The binder covers a patch of an ErfK/YbiS/YcfS/YnhG family protein from Kutzneria sp. that consists of an exposed strand edge, a neighboring stretch of sheet and several surrounding loops. All structures and binding effects described here come from prediction, not from laboratory tests.

Target sequence: MLLPDRPNSSTGWLAVDDRVTTAHTPYVITVDRATFTLTLLRDGAQVGRWTVGVGKLAAQGGKPESITPVGRTFVLGDVLEAHPTYSPVILPLGVHSNVFSSYGGGPGEVGVHSWPTSTVYGQNSSDGCIRVPLDALQVLSTTVPLGTAVLIT

Starting binder, 69 residues: QSRDYLIDLEAEKLPNGTYLVRASLRRLDTGEEKDIYMKFAEPPGDDAEEAVLDDARFLARMFADFGFQ

The two are predicted to dock like this:
């Protein structure tokens, strides 16, 4: 017997943005800017949670382009330098998403990466990127498929 | 005036369907070089490699000009 209260099977989980090419992934990343919290969900259940840094606000001397945008985006890929100076890997978020471009993001790309000092976490400290502890970055970069949704509030 | 870079890209589709792009950046005023390695999921459509190279060129230039901060 099917449960009658199941929402339409048009399936928010399967109705991905046209920018996401991967099929179904059980993972979603959420970022709550007000609480400085990044949460990794698998099939809707929390499997990781970390305190993070996000972009500066005007009250912290930030420019408009240093605000971490709200909206739905995705992990576009990963970037490795031969000789990294602050993060072993960077996870850029979608650059061609109308979500970010319409929010008025600056010329820069928003990404997820670690930072050498822990004083940036729990603060509006970056120029727009989401700065995560190294252990969080290791989990994210080895666990989530490229194309995983990132929901920023 | 922004810095100018020569960007050379080489793409390889891996067995698992992801694209690996090697970007070699050469700063024109100093000759300084650096290498970046990028991975992308296969995008939809018939010209997947072209779309990947467009994204890679954009990211390489963004990284060279501004970094990720």

Initially, the binder's third strand pairs with the target's backbone at D78, L80 and A82. Its helix lies against target L76, P92 and G108, and its tail sets F68 among target I90, P92 and C129. Every substitution is in the binder, and each mutant is compared with the template, the best design so far.

## Mutant 1

What is the predicted binding outcome of I36→W/M38→Y?

Result: A reduction, so the template stays. In the template's third strand, I36 grazes target V79 and L80, and M38 rests on V79. The mutant cannot be placed reliably. Large rings may crowd the paired strands, though neither substitution is tested alone.

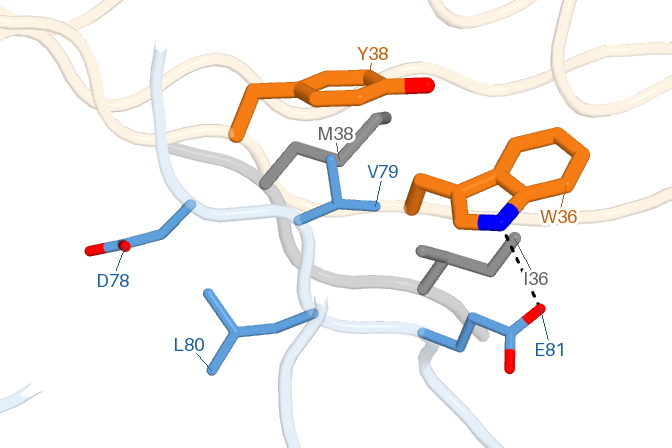
I36→W/M38→Y beside target D78 to E81, with old side chains gray, new ones orange and target residues blue. Only one of the repeated predictions is pictured each time, with dashes for its possible hydrogen bonds; some don't hold up in repeat predictions, and the text doesn't count them.

## Mutant 2

Would D47→N be a step backward or forward in predicted binding?

Result: More like standing still, and it is not adopted. This loop position has no lasting target contact with or without its charge. Elsewhere, binder Y37 picks up contact with target A82.

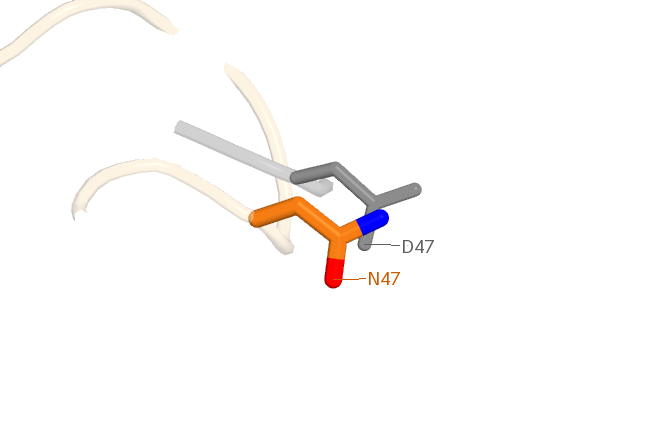
D47→N, with no target residue near enough to draw.

## Mutant 3

What is the computed binding verdict on M38→F/F68→Q/Q69→Y?

Result: Unfavorable, and no dependable pose emerges. The template's F68 nestles against target I90, P92 and C129, while Q69 hydrogen-bonds through backbone to target D127. Polar glutamine plausibly suits that nonpolar pocket poorly, but the other substitutions may also contribute. None is kept.

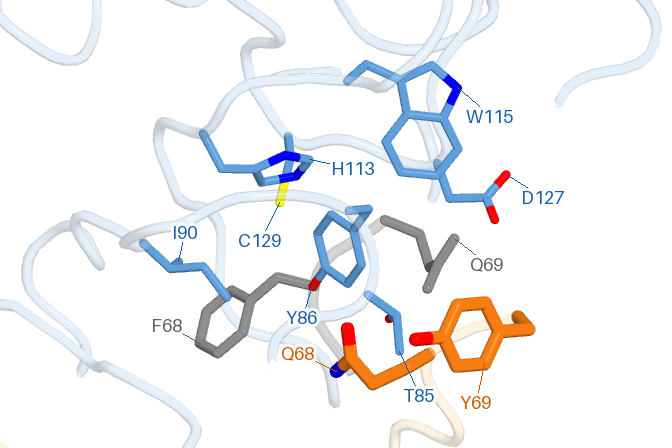
F68→Q/Q69→Y overlaid on the template's pose, near target Y86, I90, H113, D127 and C129.

## Mutant 4

What does F40→K/P44→A do to the modelled strength of the complex?

Result: Weakens it greatly, leaving the pose uncertain and the template unchanged. F40, in the third strand, lies on target L76, whereas loop residue P44 only skims the target. A charge against leucine is the likelier problem, although losing proline may also loosen the loop.

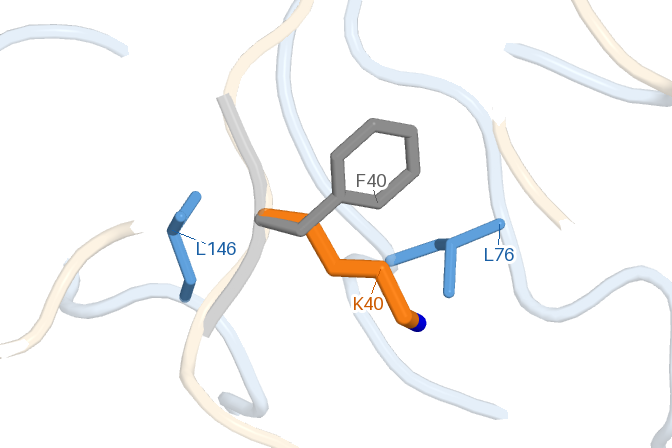
F40→K overlaid on the template's pose, beside target L76 and L146.

## Mutant 5

Should we expect F40→L/A51→V/F58→H to leave binding intact, or change it?

Result: Change it, for the better in the prediction, and this becomes the template. L40 keeps the contact with target L76, and binder A41 gains a backbone hydrogen bond to that residue, extending the strand pairing. In the helix, H58 hydrogen-bonds to the backbone of target P107, which phenylalanine's ring cannot do. Position 51 makes no steady contact before or after. The credit cannot be divided.

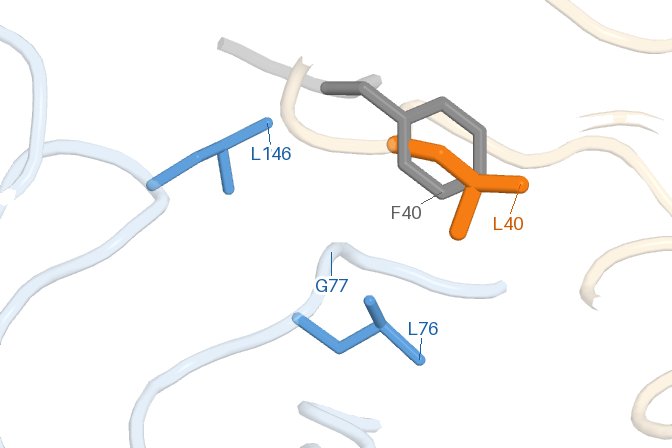
F40→L beside target L76, G77 and L146.

## Mutant 6

What is the predicted binding outcome of L40→N/L59→A?

Result: A large reduction, with no trustworthy pose, so both leucines stay. L40 covers target L76, and helix residue L59 meets target P92 and G108. Making one polar and shortening the other probably strips away nonpolar packing.

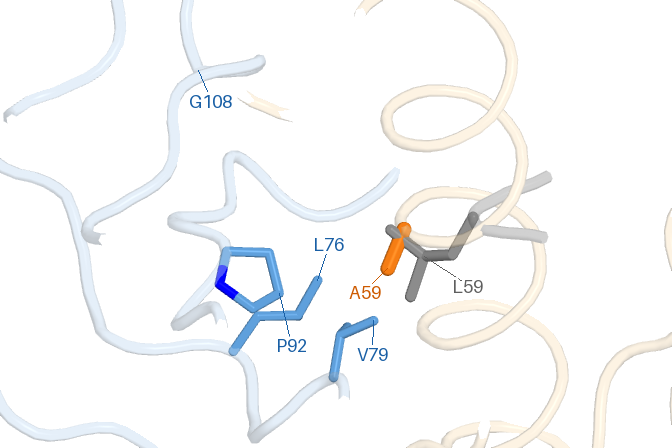
L59→A near target L76, V79, P92 and G108.

## Mutant 7

Would M38→F move predicted binding backward or forward?

Result: Backward, so methionine stays. The ring still reaches target V79, but the binder shifts: its H58 settles against target P107 and its F63 leaves target I90. This lone substitution suggests that an aromatic ring fits poorly here, consistent with mutants 1 and 3.

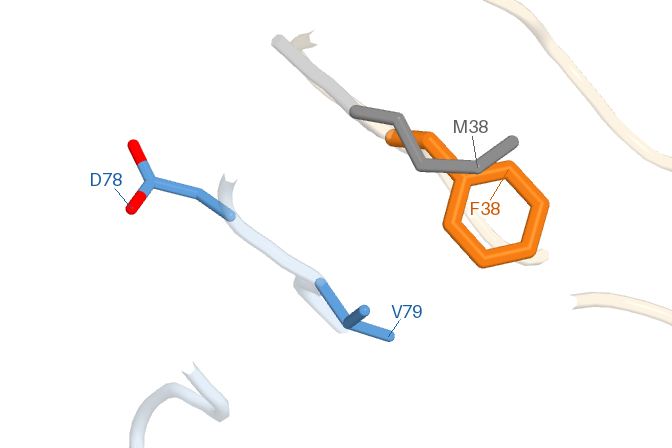
M38→F beside target D78 and V79.

## Mutant 8

What is the computed binding verdict on D35→E/Y37→H/F68→I?

Result: Indifferent, and the template stands. Position 35 remains marginal, and H37 preserves the backbone bond to target L80, which needs no particular side chain. I68 holds on to target Y86, I90 and C129 but loses P92, G111 and H113, and binder Q69 loses its backbone bond to target D127. A smaller hydrophobic residue thus seems tolerable in the pocket.

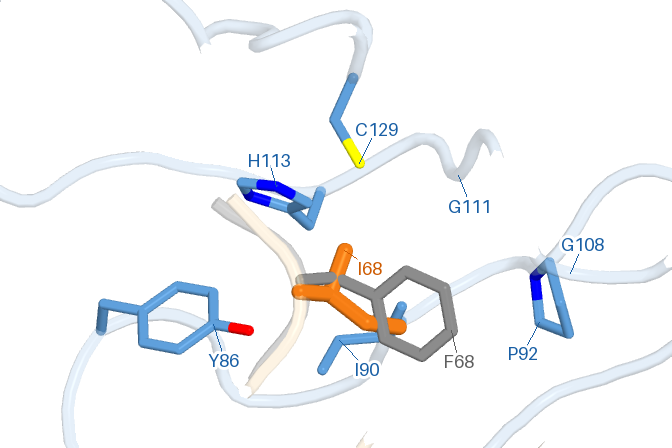
F68→I among target Y86, I90, P92, H113 and C129.

## Mutant 9

What does K34→I/M38→I do to the modelled strength of the complex?

Result: Strengthens it, and both substitutions enter the template. K34 has no steady contact by this stage, and I34 only brushes target E81. I38 sits on target V79 as methionine did, while binder I36 and H58 gain contact with target E81 and E109, respectively. Isoleucine's preference for strands may firm up the binding edge at either position.

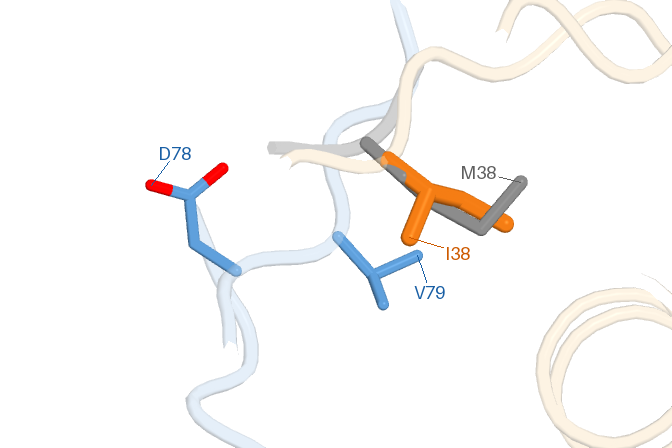
M38→I beside target D78 and V79.

## Mutant 10

Should we expect L40→I to leave binding intact, or change it?

Result: Change it, with stronger predicted binding, and I40 is carried forward. It touches target L76 more lightly than leucine does. However, binder P43 and V51 now meet target H96, and V51 also reaches N98, although binder H58 loses target E109. The branched shape may let the nearby loop and helix settle closer.

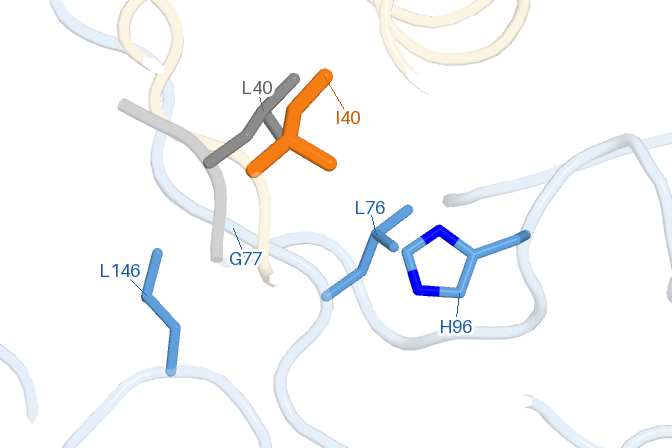
L40→I near target L76, G77, H96 and L146.

## Mutant 11

What is the predicted binding outcome of E42→D/P43→K?

Result: A reduction, so neither is retained. Both loop residues leave target H96, which P43 had leaned on and E42 had grazed. Binder V51 loses H96 too, and A41 loses its backbone bond to target L76. Proline's rigidity may help hold this region in place.

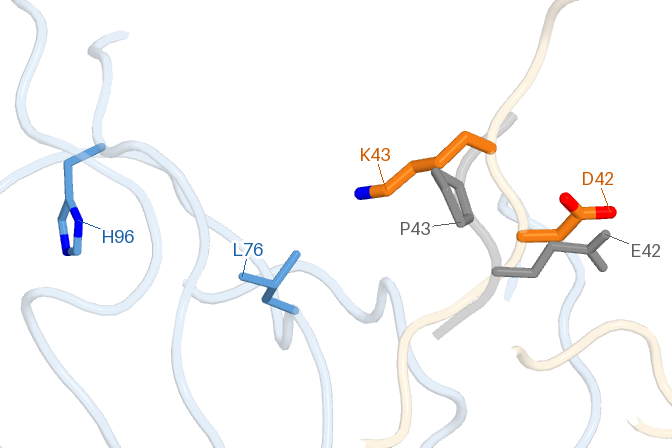
E42→D/P43→K near target L76 and H96.

## Mutant 12

Would I38→N/L59→Y be a step backward or forward in predicted binding?

Result: A long step backward, with no reliable placement, and the template is unchanged. Asparagine removes nonpolar cover from target V79, while tyrosine may be too bulky where L59 meets target P92. Either could be responsible.

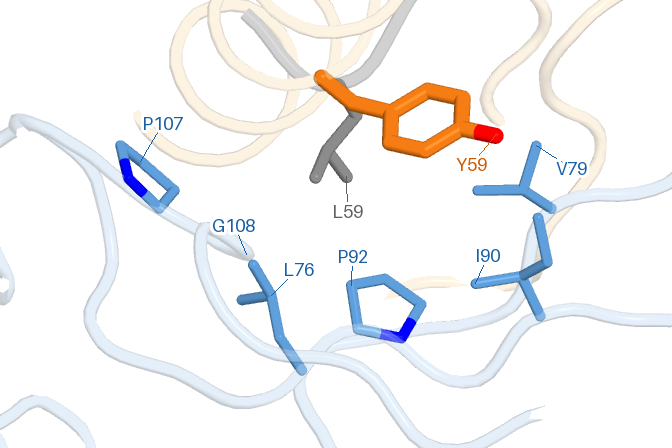
L59→Y overlaid on the template's pose, near target V79, I90, P92 and G108.

## Mutant 13

What is the computed binding verdict on F63→H?

Result: Indifferent, so F63 stays. This helix residue lies against target V79, E81 and I90. Histidine adds a hydrogen bond to E81 but gives up V79 and I90, apparently an even trade of packing for polar contact.

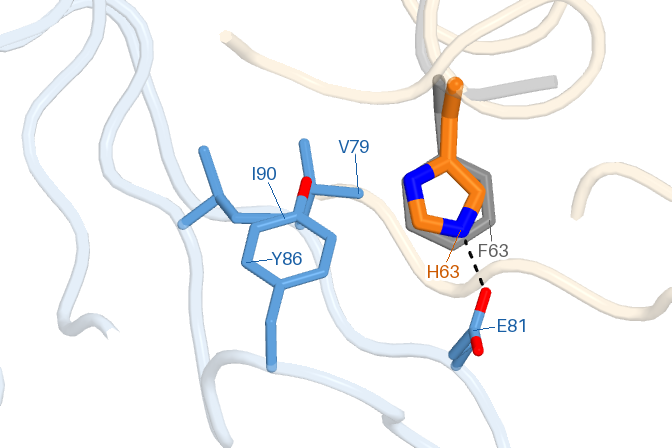
F63→H among target V79, E81, Y86 and I90.

## Mutant 14

What does F63→V/F66→R do to the modelled strength of the complex?

Result: Strengthens it, giving a new template. V63 keeps target V79 and E81 while releasing I90. Loop position 66, previously without steady contact, now forms a salt bridge to E81, and binder D35 regains its backbone bond to target A82. Valine may make room for arginine to reach the acid, but the two are only tested together.

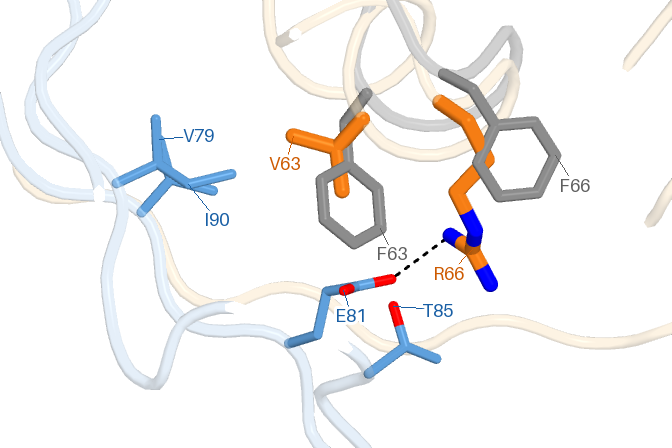
F63→V/F66→R near target V79, E81, T85 and I90.

## Mutant 15

Should we expect P44→D/G67→R to leave binding intact, or change it?

Result: Leave it about intact in the prediction, and neither is adopted. In the tail, R67 forms a salt bridge to target E109 where glycine had no steady contact. D44, however, abandons proline's contact with target V20, and binder D55 loses hydrogen bonds to target H96 and S97. Gains and losses may cancel.

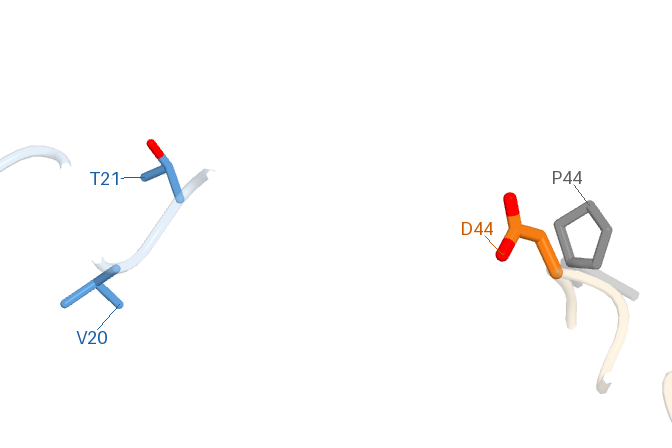
P44→D near target V20 and T21.

## Mutant 16

What is the predicted binding outcome of K39→R/I40→L?

Result: No meaningful shift, so the template stands. R39 keeps the backbone pairing with target D78 and adds a salt bridge to it. L40 presses on target L76 again, but the contacts of binder P43 and V51 with target H96 disappear. The bridge may offset the reversal of mutant 10.

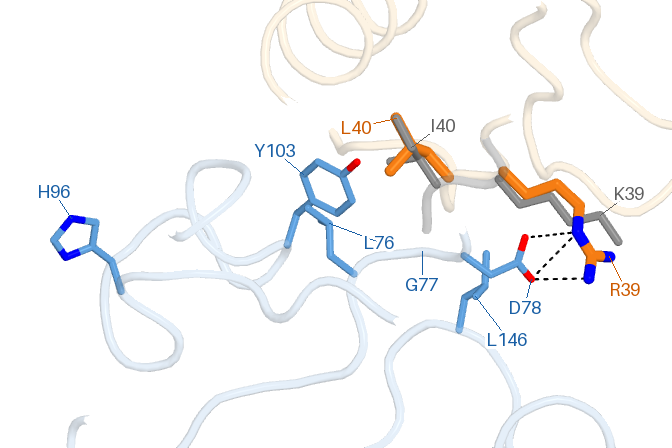
K39→R/I40→L near target L76, D78, H96 and L146.

## Mutant 17

Would I38→R/L59→N/V63→F take predicted binding backward or forward?

Result: Far backward, with no credible pose, and all are discarded. Charged and polar groups replace the hydrophobic residues facing target V79 and P92, a likely cost. F63 served in earlier templates, though it might now crowd binder R66.

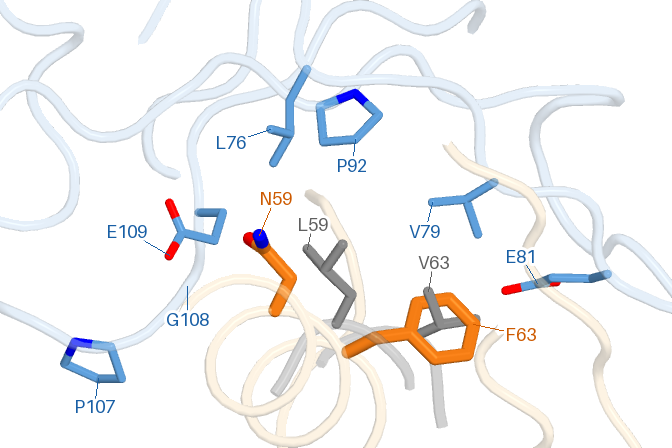
L59→N/V63→F near target V79, E81, P92 and G108.

## What the target wants

The best design is mutant 14, which carries K34→I/M38→I/F40→I/A51→V/F58→H/F63→V/F66→R. Its predicted binding is far better than the starting binder's, and its interface is modelled with confidence.

Final sequence: QSRDYLIDLEAEKLPNGTYLVRASLRRLDTGEEIDIYIKIAEPPGDDAEEVVLDDARHLARMVADRGFQ

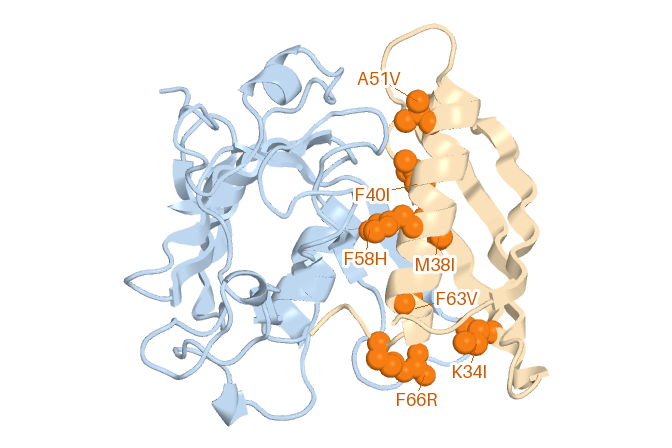
The final complex, with the target pale blue, the binder pale orange and side chains that differ from the start as orange spheres.

The predictions favor a binder strand whose positions 35, 37, 39 and 41 pair with the backbone of target A82, L80, D78 and L76. They favor medium-sized aliphatic side chains alongside it: isoleucine at 38 over target V79, isoleucine at 40 near L76, and leucine at 59 on P92. Position 68 suits a hydrophobic residue against target I90 and C129, with phenylalanine contacting more of the pocket than isoleucine.

Around this core, the favored design places P43, V51 and D55 against target H96, H58 within hydrogen-bonding reach of target P107 and E109, and R66 on target E81, with V63 nearby. Several of these arrive in combination, so their individual worth is uncertain.

The predictions argue against an aromatic ring at 38 and, from combined substitutions, against polar or charged residues at 38, 40, 59 and 68, resizing L59, or disturbing the loop at 42 and 43. An added salt bridge or hydrogen bond brings no clear predicted gain in several mutants that surrender packing along the way.